# Fitting a helical minibinder to an anti-sigma factor antagonist

A tyrosine on a loop is the only aromatic residue at this binding site, on an anti-sigma factor antagonist from Flavobacteriia. Beyond it, helices present leucines and other hydrophobic side chains, interspersed with serines and lysines. A 71-residue minibinder meets this surface with its second and third helices.

Target sequence: MKFEIIEKPSYDLLVSKVEKIDASNATELRGLFTELQNKSRNKVVVDLSDTKYCDSSGLSALLLGHRNCRDTNGKFVVCGIQPMVDKLIKIAQLDKVLQIAGSREKAEQEIG

Starting binder: SEEEILDRLTRRLQRKVKRLVKKFPGRAAELRRILKKLLDYVRELRAAGDHEYAQAVLEAQQLFFNIVDAQ

Predicted starting complex, target first:
């Protein structure tokens, strides 16, 4: 299992179980965001606590999830970002697009 | 080669920014500053031999400019 979705009372929690998100698994991640969209679920927290690396394929999948939630007036929050992933997001200016929380608890508060 | 891939990605970004500056003239200085800072960082990564990370940085920046283009 690479990614797990846990349904919470007011949002869905997607937990990455992989050390790296790249082309080998990004299609699965995109499929999960599409599945949530098809079920009209638009409040999502993504926990990347176990993920040390995320390339452009993984970032593109996260941006899809973000867009799906935003387009339907939902919320999409990423938490647990480790230093290498954080650096990549910031240097590429994607922190101005993705909502990032310092903890799962803060992400849940932002879902609101 | 790794160098050829990085050169192609760099040229693609440069062309994209030229188009975006014409499309969004009020953001021209901002977009040029973002590109300059990115390419300076990529130059440092290439000099350090970190070509894989340099490619990741260039590709991630392309995603950002695609978002700007869609506005």
């Amino acid at each position: 299992m690479k990614f797990e979705i846990i349904e919470k009372p007011s949002y869905d929690l997607l937990v990455s179980k992989v050390e790296k998100i790249d082309a080998s698994n990004a299609t699965e991640l995109r499929g999960l965001f599409t599945e949530l969209q098809n079920k009209s679920r638009n409040k999502v927290v993504v926990d990347l606590s176990d993920t040390k690396y995320c390339d452009s394929s993984g970032l593109s999948a996260l941006l899809l999830g973000h867009r799906n939630c935003r387009d339907t007036n939902g919320k999409f929050v990423v938490c647990g970002i480790q230093p290498m992933v954080d650096k990549l997001i910031k240097i590429a200016q994607l922190d101005k697009v993705l909502q990032i929380a310092g903890s799962r608890e803060k992400a849940e508060q932002e879902i609101g | 080669s790794e160098e050829e891939i990085l050169d192609r990605l760099t040229r693609r970004l440069q062309r994209k920014v030229k188009r975006l500056v014409k499309k969004f003239p009020g953001r021209a200085a901002e977009l040029r500053r973002i590109l300059k800072k990115l390419l300076d960082y990529v130059r440092e990564l290439r000099a350090a031999g970190d070509h894989e990370y340099a490619q990741a940085v260039l590709e991630a920046q392309q995603l950002f400019f695609n978002i700007v283009d869609a506005q």

Structures and outcomes alike are computed: a model's assessment of the interface, not an experiment, settles each result. Each round edits the best design so far, called the template. Residues belong to the binder unless marked as the target's.

## Round 1: Phe65 to Tyr

Phe65, on helix 3, has no consistent contact with the target. Adding a hydroxyl to its ring increases predicted affinity, and Tyr65 enters the template. The tyrosine makes no lasting contact either, and Gln61 loses a hydrogen bond to the backbone of target Ala92, so the contacts leave the gain unexplained.

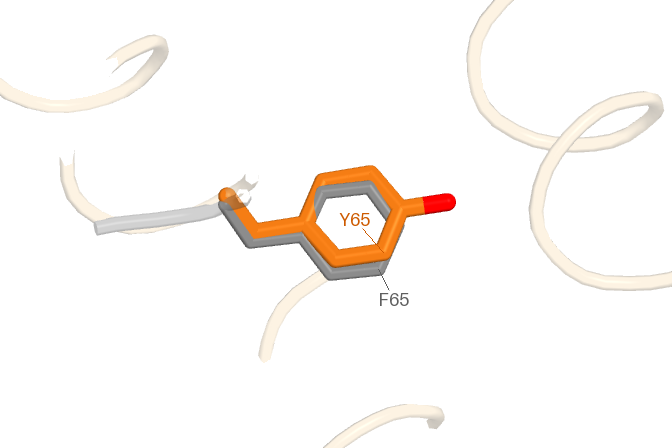
Phe65 to Tyr, with the old side chain gray and the new one orange; target residues, blue in close-ups, are too distant to appear here. Dashes in these pictures mark polar contacts in a single prediction; a bond that most other predictions lack is treated as absent in the text.

## Round 2: Ile34 to Gly

Ile34, on helix 2, rests against target Gln93. With its side chain removed, predicted binding is greatly improved, and the edit is kept.

Gly34 only grazes target Gln93, but Leu38 now packs against target Ile91 and Ala92, and Glu30 forms a salt bridge with target Lys96. Glycine usually costs a helix some stability, but here removing a branched side chain probably lets helix 2 settle closer.

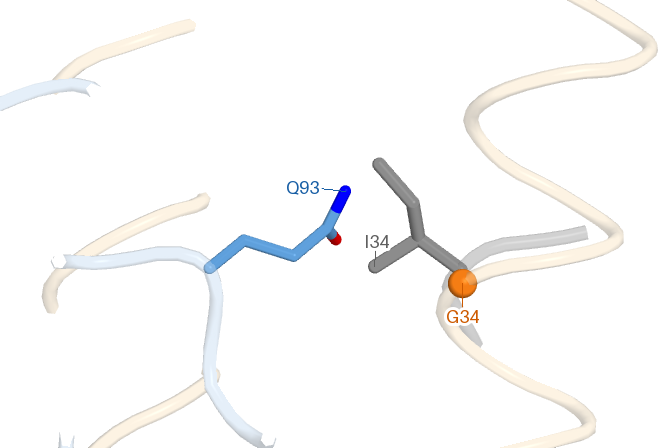
Ile34 to Gly, beside target Gln93.

## Round 3: Leu38 to Phe and Tyr53 to Asp

Leu38, on helix 2, touches target Ile91 and Ala92. The binder's Tyr53, on helix 3, lies against the target's own Tyr53 and Met84, hydrogen bonding to the methionine's backbone. Predicted affinity decreases sharply, so the template stands.

Phe38 retains only target Ile91, Asp53 finds no steady partner, and the Glu30 salt bridge disappears. Losing the tyrosine's broad packing surface is a plausible cause, though neither edit is tested alone.

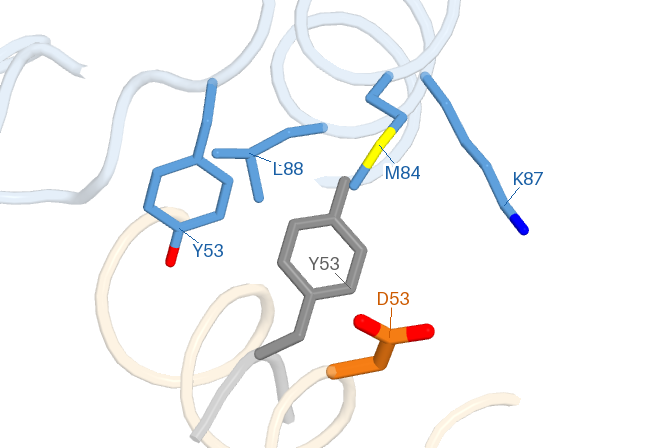
Binder Tyr53 to Asp, with target Tyr53, Met84, Lys87 and Leu88.

## Round 4: Leu63 to Phe

The binder's Leu63, on helix 3, nestles among target Ser56, Leu59, Ser60 and Leu63. Phenylalanine greatly reduces predicted binding and is dropped. The ring touches the same residues, so lost partners cannot explain the result. It may be too large or flat for a space that suits leucine.

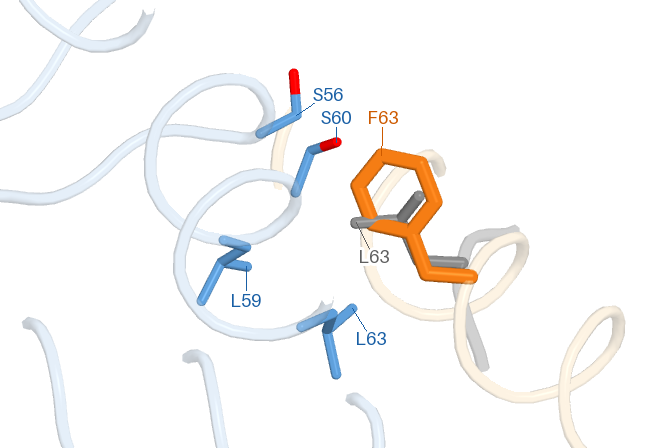
Binder Leu63 to Phe, among target Ser56, Leu59, Ser60 and Leu63.

## Round 5: Glu52 to Phe and Ile67 to Val

On helix 3, Glu52 brushes target Tyr53, while Ile67 contacts target Leu63 and Val97. Predicted affinity decreases, and neither edit is kept.

Phe52 still only brushes the tyrosine, and Val67 no longer reaches target Leu63. Elsewhere, Lys37 gains contact with target Ile91 while Ala56 leaves target Asp55. The shorter valine may leave a gap, although Phe52 could share responsibility.

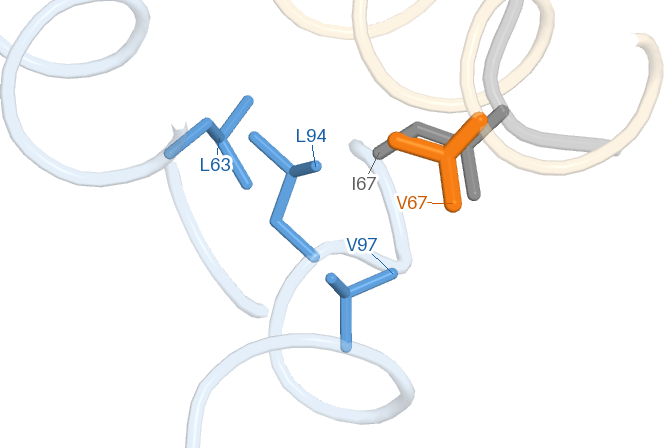
Ile67 to Val, near target Leu63, Leu94 and Val97.

## Round 6: Tyr41 to Asp and Leu63 to Tyr

Tyr41, on helix 2, leans on target Lys87 and Ile91, and Leu63 occupies the hollow beside target Leu59. Predicted binding is much reduced, leaving the template as it is. The model cannot place this binder reliably, so lost packing at 41 and crowding at 63 are only possibilities.

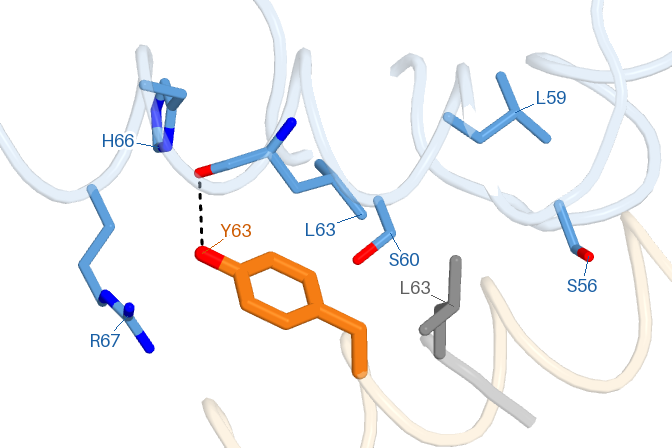
Binder Leu63 to Tyr, with target Ser56, Leu59, Ser60, Leu63, His66 and Arg67.

## Round 7: Tyr41 to Gly and Phe64 to Thr

Tyr41 covers target Lys87 and Ile91, while Phe64, on helix 3, spreads across target Gln93, Leu94, Lys96 and Val97. The pair brings a large decrease in predicted affinity and is discarded. No dependable pose emerges. Removing both rings probably strips away too much buried surface, but their shares cannot be separated.

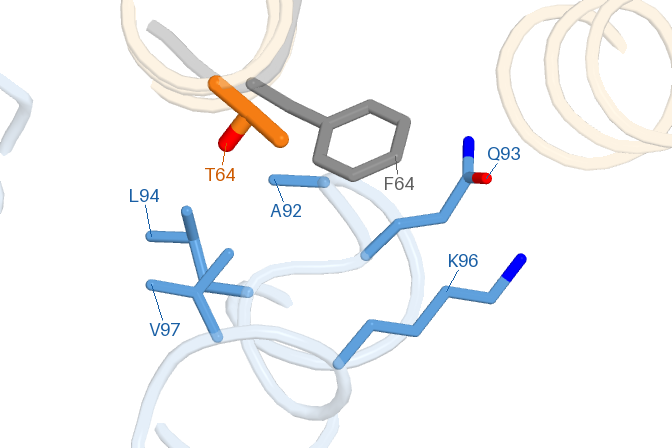
Phe64 to Thr, with target Ala92, Gln93, Leu94, Lys96 and Val97.

## Round 8: Leu63 to Tyr

This time Leu63 alone changes, amid target Ser56, Leu59, Ser60 and Leu63. Predicted binding falls steeply, so leucine stays.

Tyr63 holds on to just target Leu63, and Ile67 loses its own contact with that residue. As with phenylalanine, the ring seems to fit poorly. This edit is enough for a large loss even with Tyr41 intact.

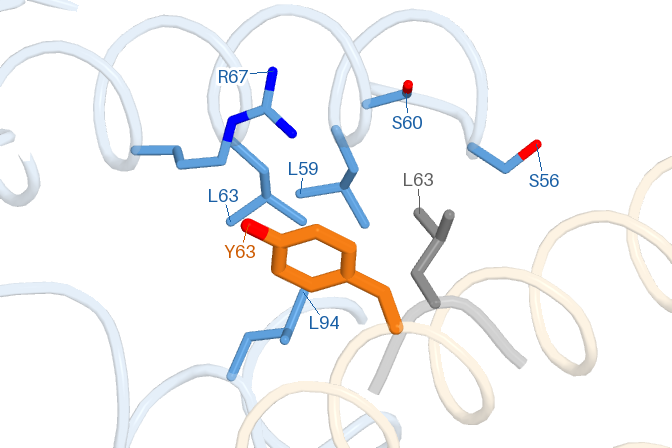
Binder Leu63 to Tyr, near target Ser56, Leu59, Ser60, Leu63, Arg67 and Leu94.

## Round 9: Gln61 to Ser

Gln61, on helix 3, touches target Ala92 and hydrogen bonds to target Gln93. Predicted binding is essentially unchanged, and the template keeps glutamine.

Ser61 only skims target Ile91 and Ala92, and Leu38 and Ala56 lose some packing. However, Tyr65 now hydrogen bonds to target Gln93, which may compensate.

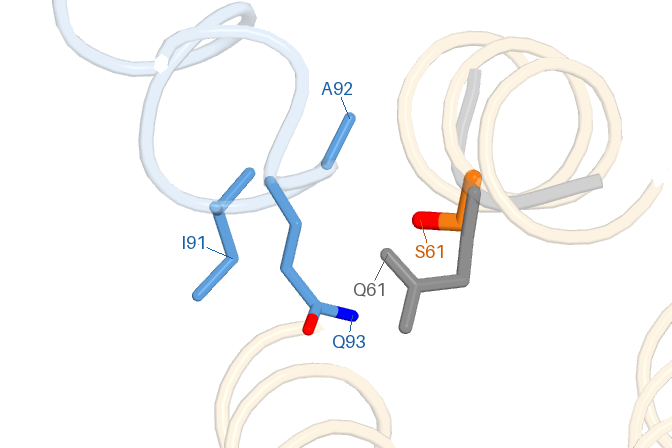
Gln61 to Ser, facing target Ile91, Ala92 and Gln93.

## Round 10: Glu30 to Trp

Glu30, on helix 2, pairs with the positive charge of target Lys96. With tryptophan, predicted affinity decreases, and the edit is set aside. Trp30 makes only glancing contact with target Gln93. The cost could come from the missing salt bridge or from putting a large hydrophobic ring in polar surroundings.

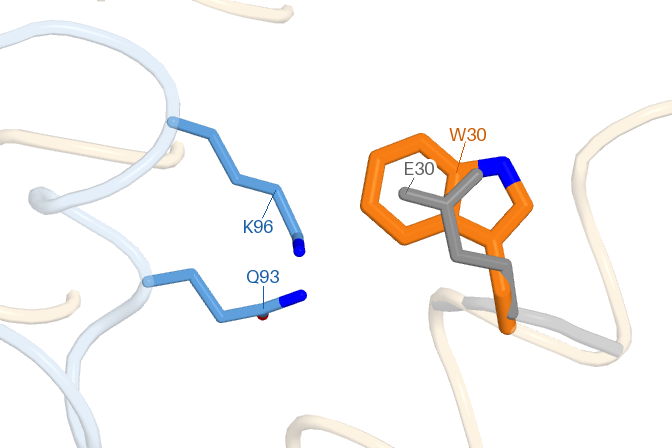
Glu30 to Trp, near target Gln93 and Lys96.

## Round 11: Gln61 to His

Gln61 sits against target Ala92, hydrogen bonded to target Gln93. Histidine leaves predicted binding greatly reduced and is not adopted.

His61 looks well connected, touching both residues and hydrogen bonding to target Gln93 and the backbone of target Ile91. Yet Leu38 loses its packing, and binder Tyr53 loses its bond to target Met84. The rigid ring may make its own contacts at the expense of the wider fit.

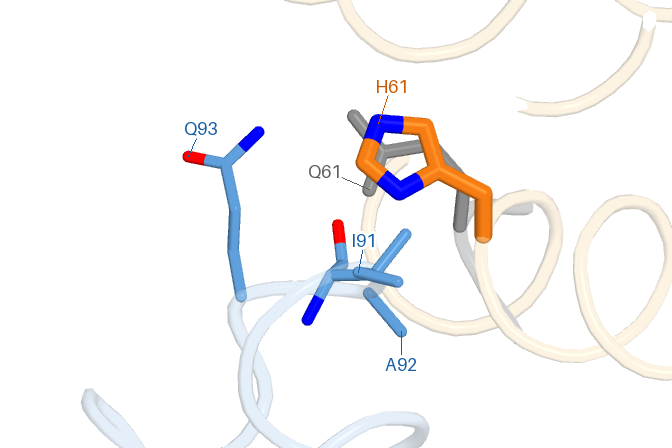
Gln61 to His, facing target Ile91, Ala92 and Gln93.

## Round 12: Phe64 to Ile

Phe64 lies over target Gln93, Leu94, Lys96 and Val97. Predicted affinity decreases greatly, so phenylalanine remains. The variant has no trustworthy placement. Hydrophobicity alone appears insufficient here, since a shorter, branched side chain probably cannot span the same patch.

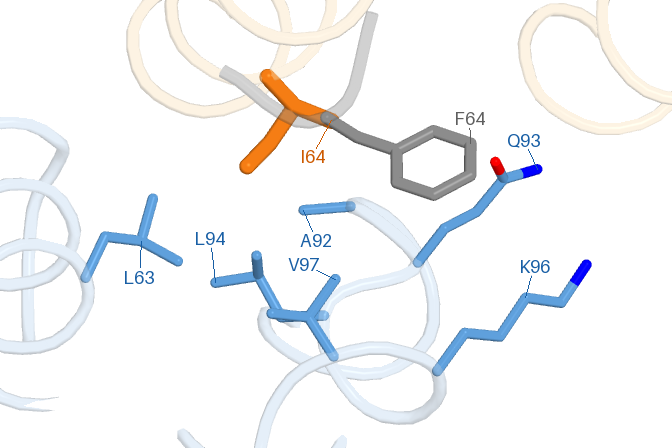
Phe64 to Ile, with target Leu63, Ala92, Gln93, Leu94, Lys96 and Val97.

## Round 13: Lys37 to Ile and Ile67 to Met

Lys37, on helix 2, scarcely reaches target Ile91, whereas Ile67 packs against target Leu63 and Val97. A large reduction in predicted binding rules out the pair. The pose is too uncertain for contacts to explain it. Flexible methionine may fit less snugly than isoleucine, but the edit at 37 could also matter.

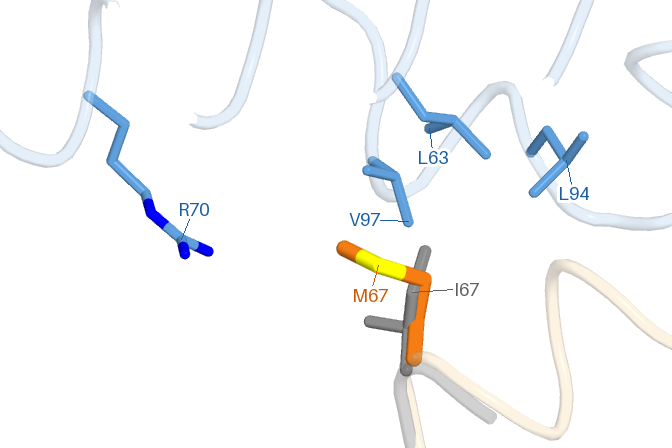
Ile67 to Met, near target Leu63, Arg70, Leu94 and Val97.

## Round 14: Leu63 to Lys

Leu63 meets target Leu59 and Leu63 along with the nearby serines. Lysine sharply decreases predicted affinity, and the template holds. The model settles on no convincing arrangement, plausibly because burying a charge against leucines is costly.

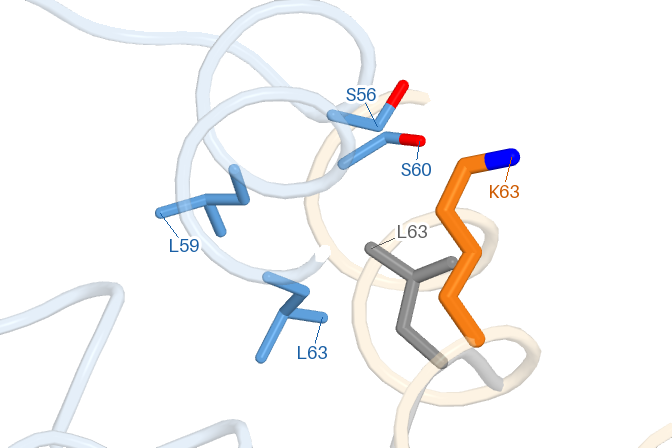
Binder Leu63 to Lys, with target Ser56, Leu59, Ser60 and Leu63.

## Round 15: Glu30 to Asp

Glu30 bridges to target Lys96, and aspartate offers the same charge on a shorter arm. Predicted binding stays about level, and glutamate is retained.

Asp30 loses the salt bridge and merely grazes target Gln93. The bridge therefore seems dispensable, suggesting that tryptophan's penalty reflects its bulk or the missing negative charge.

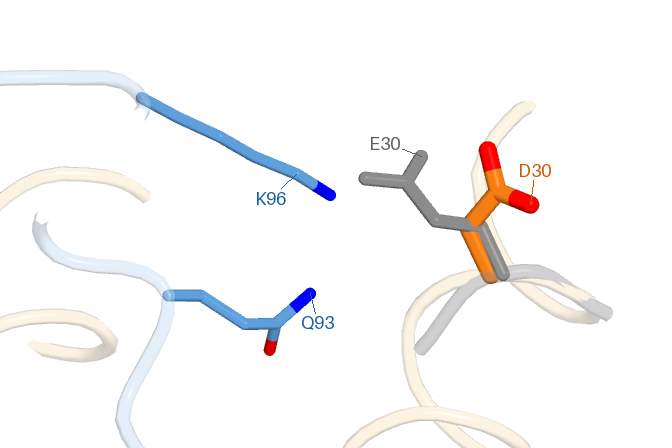
Glu30 to Asp, near target Gln93 and Lys96.

## Round 16: Ala56 to Val and Gln61 to Ala

On helix 3, Ala56 touches target Asp55, while Gln61 engages target Ala92 and Gln93. Predicted affinity increases, and both edits join the template.

Val56 keeps target Asp55 and also reaches target Leu88. Ala61 hardly meets target Ala92, and Tyr65 takes over the hydrogen bond to target Gln93. Leu38 loses target Ala92, and binder Tyr53 its backbone hydrogen bond. Since serine at 61 is neutral, valine's added packing is a tempting explanation, but no variant isolates it.

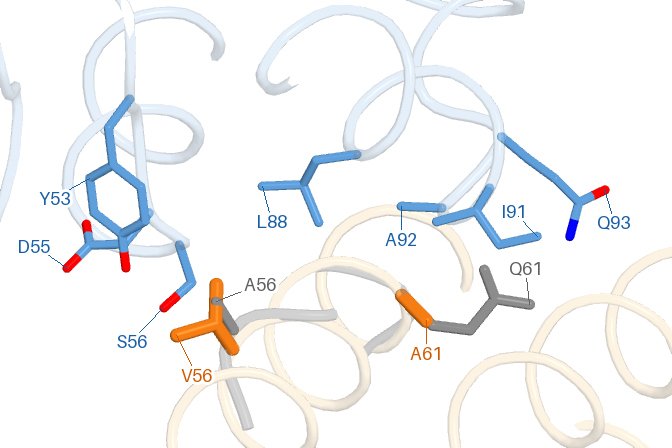
Ala56 to Val and Gln61 to Ala, with target Tyr53, Asp55, Ser56, Leu88, Ile91, Ala92 and Gln93.

## Round 17: Tyr41 to Met and Leu63 to Glu

In the new template, Tyr41 contacts target Lys87 and Ile91, and Leu63 contacts target Leu59, Ser60 and Leu63. Predicted binding is severely reduced, and both edits are dropped. The binder's position is unresolved. Glutamate, like lysine, probably resists burial at 63, while methionine's contribution is unknown.

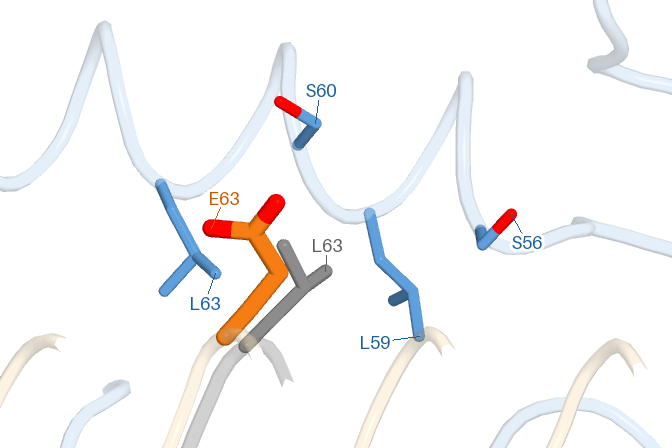
Binder Leu63 to Glu, with target Ser56, Leu59, Ser60 and Leu63.

## Round 18: Glu30 to Tyr and Ile67 to Trp

Glu30 pairs with target Lys96, and Ile67 rests on target Leu63 and Val97. Together the edits greatly decrease predicted affinity, so neither is carried forward. There is no reliable pose to inspect. Tryptophan may overfill the space at 67, and tyrosine may suit position 30 no better than tryptophan does.

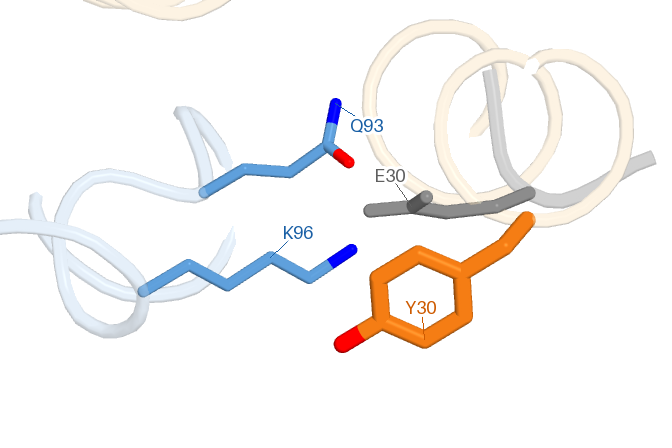
Glu30 to Tyr, laid onto the earlier design's pose, near target Gln93 and Lys96.

## What this target wants from a binder

The best design is the template from round 16, carrying Ile34 to Gly, Ala56 to Val, Gln61 to Ala and Phe65 to Tyr. Its predicted binding is greatly improved over the start, and its interface is modelled with confidence.

Final binder: SEEEILDRLTRRLQRKVKRLVKKFPGRAAELRRGLKKLLDYVRELRAAGDHEYAQVVLEAAQLFYNIVDAQ

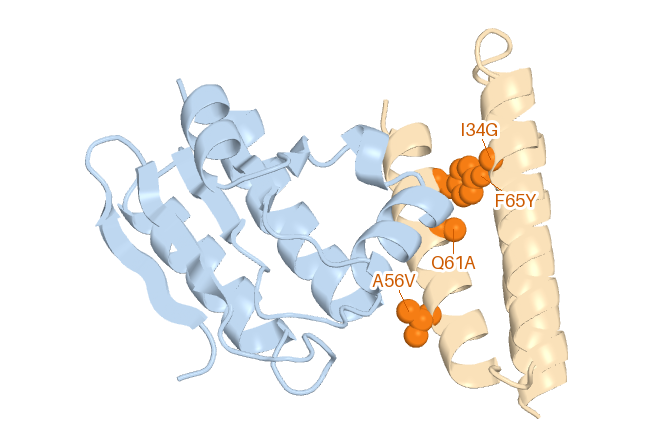
The final complex, with the target pale blue, the binder pale orange and side chains that differ from the start as orange spheres.

The predictions favor a closely fitted hydrophobic face on helix 3. The clearest preferences are leucine at 63, against target Leu59, Ser60 and Leu63, and phenylalanine at 64, over target Leu94 and Val97. Rings or charges at 63 fare badly, as does isoleucine at 64. Val56, Val57 and Ala60 gather around target Leu88, while Glu59 and Tyr65 hydrogen bond to target Ser56 and Gln93, respectively. Leu38, Tyr41, Tyr53 and Ile67 also supply packing and look worth keeping, although that evidence comes from paired edits.

Near target Ala92 and Gln93, the predictions favor leaving room: glycine beats isoleucine at 34, and position 61 accepts small side chains but not histidine. At 30, either acidic residue is preferable to tryptophan, with or without a salt bridge. Above all, the models argue against bulk that gains local contacts while disturbing the packing around it.